Substitutions in a minibinder against a fimbrial protein

The surface covered by this 63-residue minibinder lay mostly along the strands of a fimbrial protein from Gammaproteobacteria. A binder strand ran between two target strands, hydrogen bonding to both backbones, while the binder's first helix rested on a neighbouring patch. Every structure and binding outcome described here was computed, not measured.

Target sequence: MIRLWLGLSLLAFSGALLAECELNSTQRSVDYLPVRPAERQQAGDKPVALPDKQFVLYVHCDKPQRIRLFFDSAYAQNGRFALGNHGEMNITAGQAVADDRDVMLVPVRSAGAPITAEAAKRSRIVLNQGIAFVQGEEIEASQLSVVLNVASMMESQAITDRVTYRGNLQIRVVTP

Starting binder: DEEYERKHALRTVFQIMESEEALEKAKGMNLEELEKYVEEFMKKHGIKEEVIHISMPDPKKKQ

1. The first round combined R11Y and H53S. In the binder's first helix, R11 had hydrogen bonded to target N128, while H53, in the strand, paired backbones with target R28 and V30. The predicted effect on affinity was strongly beneficial, and both substitutions were carried forward. Y11 made no lasting contact, whereas S53 kept the pairing and touched target S29. Binder I16 also settled against target F70 and A111, so the helix may have seated better, but neither substitution could be credited alone.

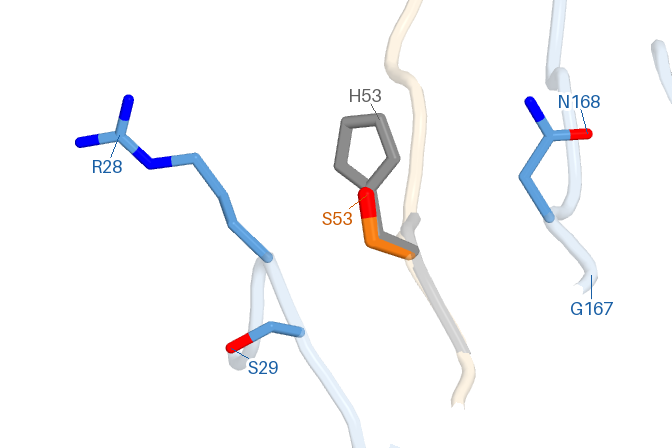
H53S near target R28, S29 and N168, with the old side chain gray, the new one orange and target residues blue. In every panel, a dashed line is a polar contact in that particular model; the text counts only contacts that most of the models share.

2. Next came K48R and D58Q. Strand residue K48 had formed a salt bridge with target E20 and leaned on V173, and loop residue D58 had touched target R162 and T164. Judged against the best design so far, the modelled hold was neither firmer nor looser, and the pair was not kept. R48 traded the salt bridge for a hydrogen bond to the target's C21 backbone, perhaps an even exchange, while Q58 reproduced the aspartate's contacts.

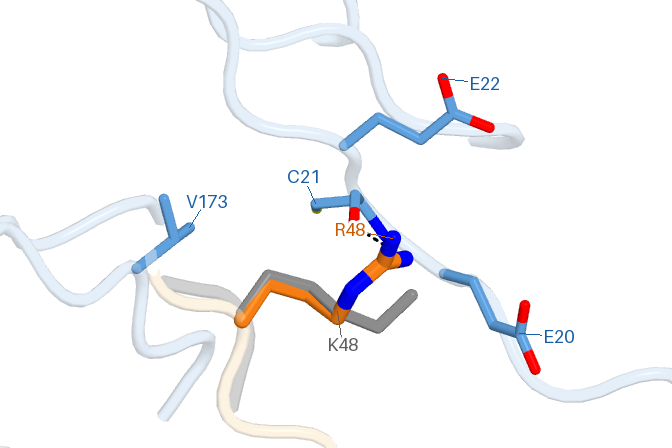
K48R beside target E20, C21 and V173.

3. I52D was paired with K60L. In the strand, I52 had packed against target S25, F55 and I171, while loop residue K60 sat near the like charge of target R162. Per the model, the pair probably impaired recognition and was dropped. D52 hydrogen bonded to target S25 but lost I171, and L60 rested on target R162. Placing a carboxylate beside a phenylalanine likely cost more than relieving the repulsion gained.

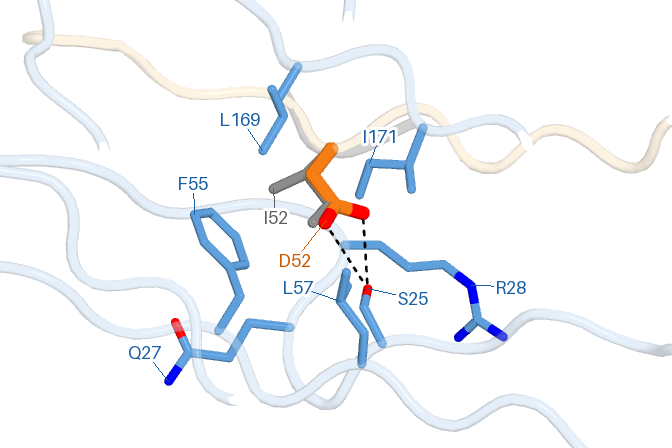
I52D among target S25, F55 and I171.

4. This round tried E18Y and V51Q. Loop residue E18 had hydrogen bonded to target S110, and strand residue V51 had touched target N168. The expected effect on affinity was detrimental, so neither stayed. Y18 still touched target S110 but without the hydrogen bond, while Q51 bonded to target N168 and reached Q170. The lost bond was a plausible cause, though not isolated.

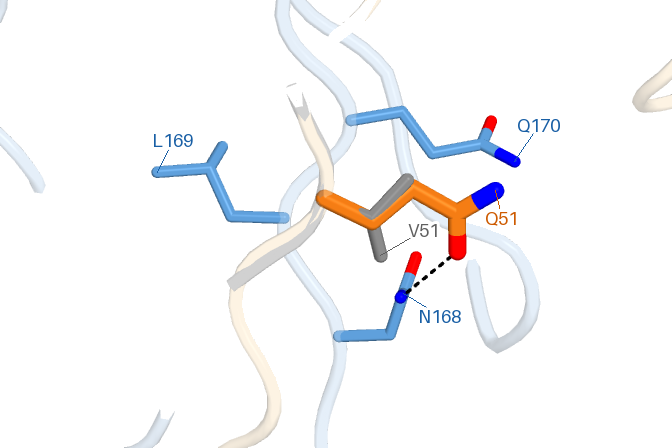
V51Q beside target N168, L169 and Q170.

5. S53Q and S55K replaced two strand serines, of which S53 had touched target S29 and S55 had hydrogen bonded to target D31. The computed hold was no firmer or looser than that of the best design so far, which stood. Q53 lost the serine's side-chain contact, and K55 simply lay against target D31. Both kept their backbone pairing, which may have mattered more.

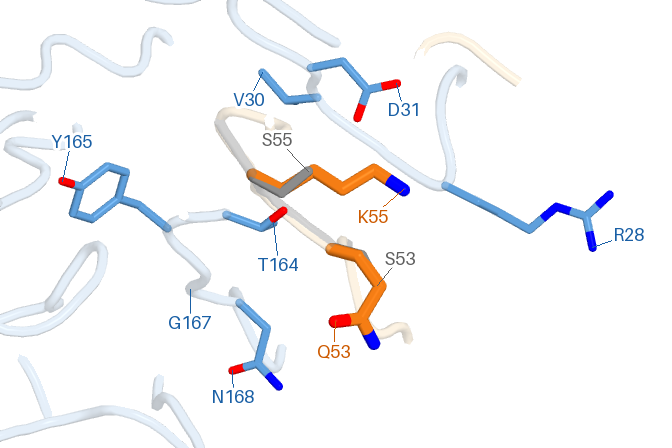
S55K and S53Q near target R28, V30 and D31.

6. I52D returned with S55R, replacing the isoleucine against target F55 and I171 and the serine bonded to target D31. The model suggested severely impaired recognition, and both were discarded. D52 behaved as in round 3. R55 formed a salt bridge with target D31 but approached the positive R166, and binder K48 lost its bridge to target E20. These changes may have compounded the aspartate's cost.

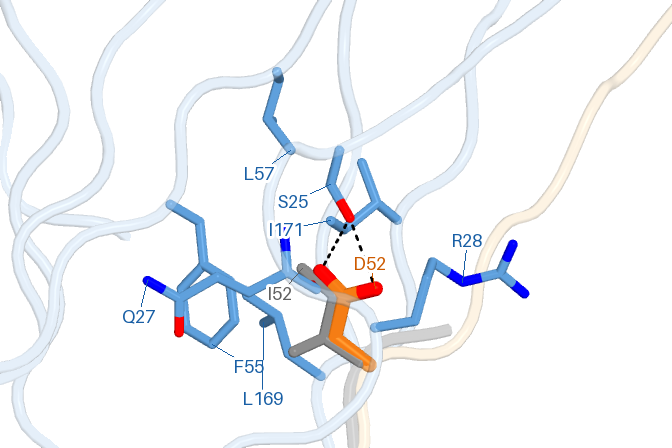
I52D with target S25, F55, L169 and I171.

7. E49I and E50I replaced adjacent strand glutamates. E49 had formed a salt bridge with target R172, and E50 had lain against target L23 and S25. The predicted effect on affinity was beneficial, and this became the best design so far. I49 still leaned on target R172, while I50 extended its packing to target R28 and I171. Branched, nonpolar isoleucine suits both a strand and these greasy neighbours, which probably outweighed the lost salt bridge.

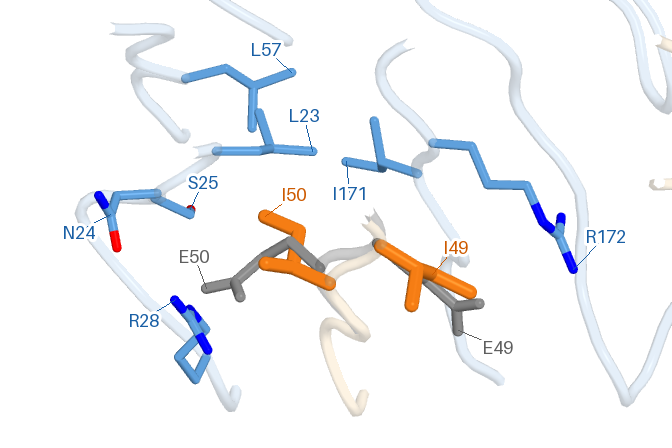
E50I and E49I near target L23, R28, I171 and R172.

8. V51N and P59K followed. V51 had rested on target N168 and Q170, and loop residue P59 on target P34. Against the best design so far, the modelled grip was about the same, and neither was adopted. N51 hydrogen bonded to the same target amides, and K59 kept the proline's contact. Those polar neighbours apparently accepted either packing or hydrogen bonding.

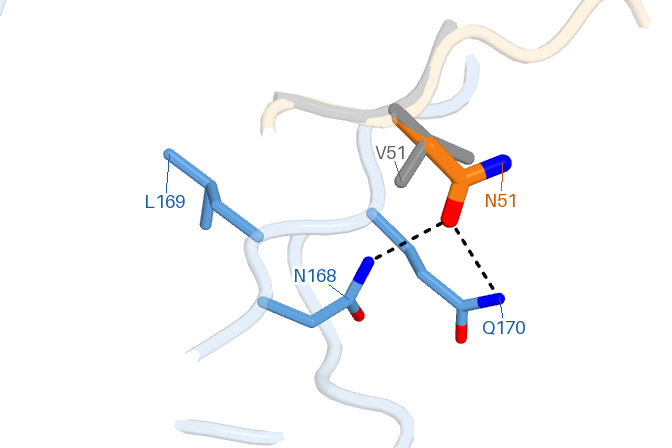
V51N beside target N168 and Q170.

9. I16V was combined with I52R. Helix residue I16 had packed against target F70, and I52 against target R28 and F55. Per the model, recognition probably suffered greatly, and the pair was rejected. V16 kept its contacts, but the pose changed: R52 paired with target I171 instead of L169 and sat near the like charge of R28. A long, charged side chain likely could not fit the isoleucine's site.

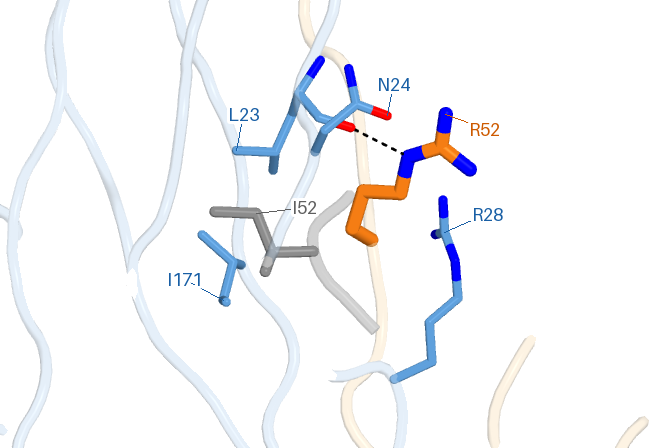
I52R near target L23, R28 and I171, with the old binder laid onto the new pose.

10. I52F and M56F put aromatic rings into the strand. I52 had touched target R28 and F55, and M56 had nestled among target Y32, P34, V35, M154 and Y165. The computed effect on affinity was detrimental, and neither was kept. In an altered pose, F52 paired with target I171 and F56 with target G167, the former partners of binder positions 50 and 54. The strand had apparently slipped by two residues, perhaps because the rings were too bulky for the original sites.

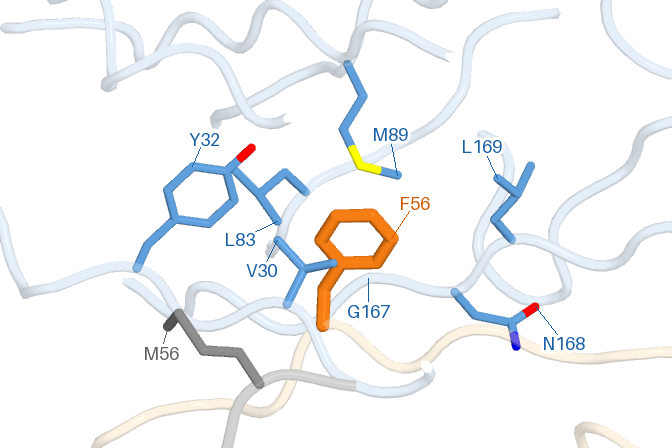
M56F near target V30, Y32, M89 and G167, with the old binder laid onto the new pose.

11. The next round tried K48W and I50M. K48 had bridged to target E20, and I50 had packed among target L23, S25, R28 and I171. The predicted hold was far looser than that of the best design so far, so both were dropped. W48 lay against target E20 with no salt bridge, and M50 gained target N24 but stopped packing against I171. Losing the charge, the branched shape or both could have been responsible.

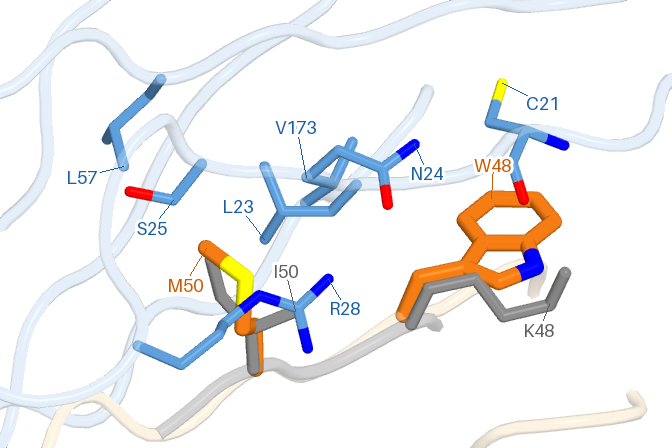
I50M and K48W near target C21, L23, R28 and V173.

12. E18A and D58Q changed two binder loops. E18 had hydrogen bonded to target S110, and D58 had touched target R162 and V163. According to the model, recognition was probably badly impaired, and the variant was discarded. It could not be placed reliably on the target, so there were no new contacts to read. Suspicion fell on E18A, since D58Q had been tolerated in round 2 and replacing E18 had also accompanied the decline in round 4.

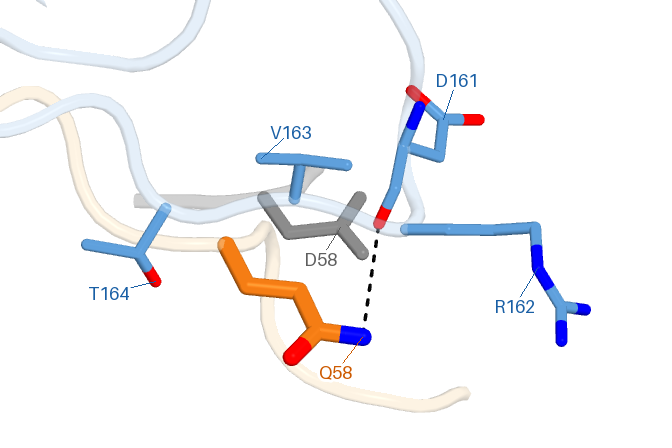
D58Q with target R162, V163 and T164.

13. K48G came with D58E. K48 had engaged target E20, C21 and V173, while D58 lay on target R162 and V163. The expected effect on affinity was harmful, and neither stayed. G48 retained only its backbone pairing with target V173, while E58 touched target R162 and bonded through its backbone to T164. Glycine's missing side chain and added flexibility were the likelier cause.

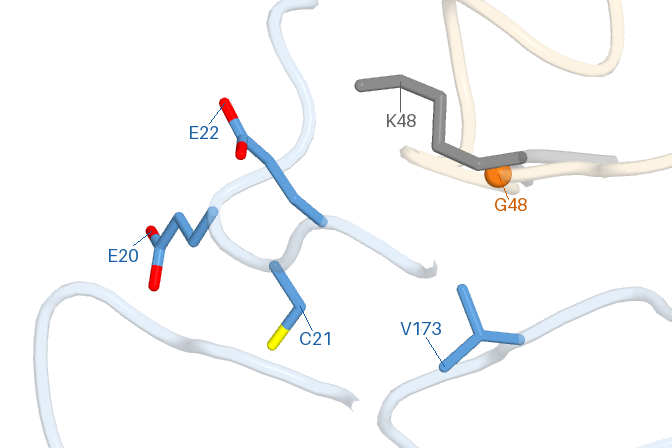
K48G beside target E20, C21 and V173.

14. D58E was then paired with S55T, altering the aspartate on target R162 and V163 and the serine bonded to target D31. Judged against the best design so far, the modelled hold was essentially unchanged, and the pair was not adopted. T55 kept the hydrogen bond, as a hydroxyl allows, and E58 added one to the target's V163 backbone. This tolerance of D58E pointed further to K48G in round 13.

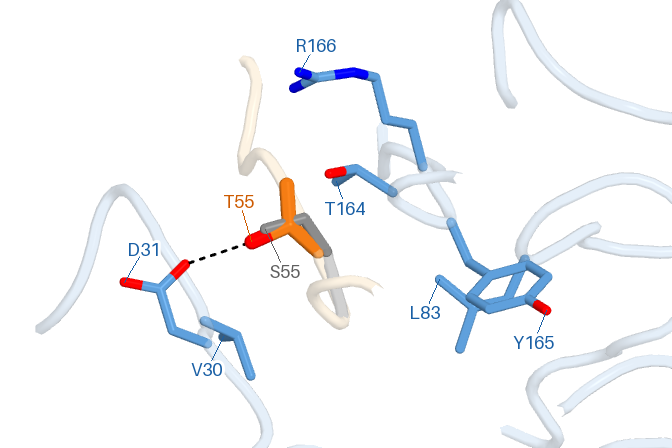
S55T near target V30, D31 and R166.

15. V13T and I16Y both fell in the first helix. V13 had only grazed target R172, and I16 had packed against target F70. Per the model, they probably weakened recognition, and both were dropped. T13 hydrogen bonded to target R172, and Y16 reached that arginine too while keeping the isoleucine's contacts. These added contacts did not explain the decline.

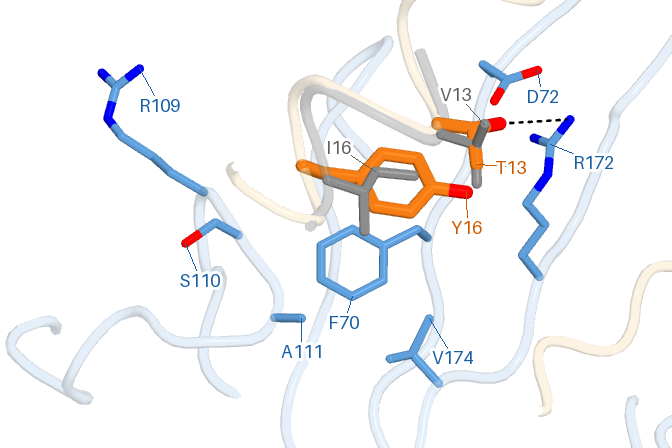
I16Y and V13T near target F70, A111 and R172.

16. S53V and D58I replaced the serine touching target S29 and the aspartate on target R162 and V163. No real effect on affinity was predicted, and the best design so far stood. V53 kept only its backbone pairing, while I58 extended to target T164. As in rounds 2, 5 and 14, these positions seemed to accept varied chemistry.

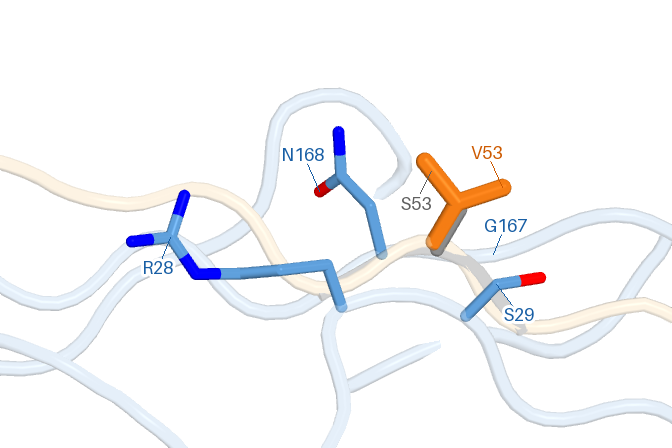
S53V near target R28, S29 and N168.

17. I47L and I49L exchanged two isoleucines for their isomer. I47, just before the strand, had packed against target R172 and V174, and I49 against the same arginine. Compared with the best design so far, the computed hold was much looser, and neither was kept. L47 lost target R172, L49 spread onto target Q170 and I171, and binder K48 and V51 lost their links to target C21 and Q170, respectively. Moving the branch point may have disturbed the packing, and leucine also favors strands less.

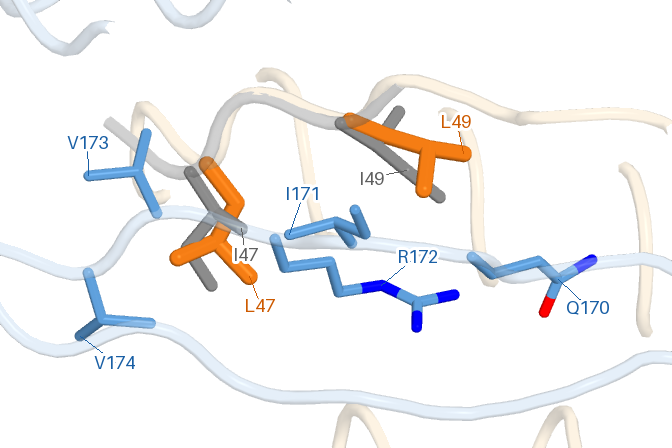
I49L and I47L near target Q170, R172 and V174.

The best design overall came from round 7 and carried R11Y, E49I, E50I and H53S. It was predicted to bind far better than the start, with a confidently modelled interface.

Final binder: DEEYERKHALYTVFQIMESEEALEKAKGMNLEELEKYVEEFMKKHGIKIIVISISMPDPKKKQ

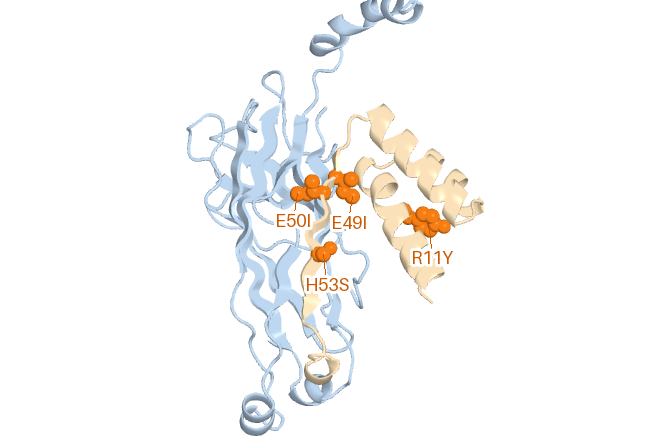
The final complex, with the target pale blue, the binder pale orange and side chains that differ from the start as orange spheres.

For this target, the predictions favored a binder strand paired through its backbone from position 48 to 56, with alternating nonpolar side chains: I50 against target L23 and I171, I52 against target F55, and I54 and M56 around target Y32. Position 54 was never varied. They also favored isoleucine at 47 and 49, a positive residue at 48 near target E20, I16 on target F70, and glutamate at 18 for the bond to target S110. Binder positions 51, 53, 55, 58 and 59 were more forgiving, with small polar residues serving well at 53 and 55.

The predictions disfavored charge or an aromatic ring at binder position 52, glycine or tryptophan at 48, replacing E18, and trading the isoleucines at 47, 49 and 50 for leucine or methionine. Because the substitutions came in pairs, each of these single-position preferences remained an inference.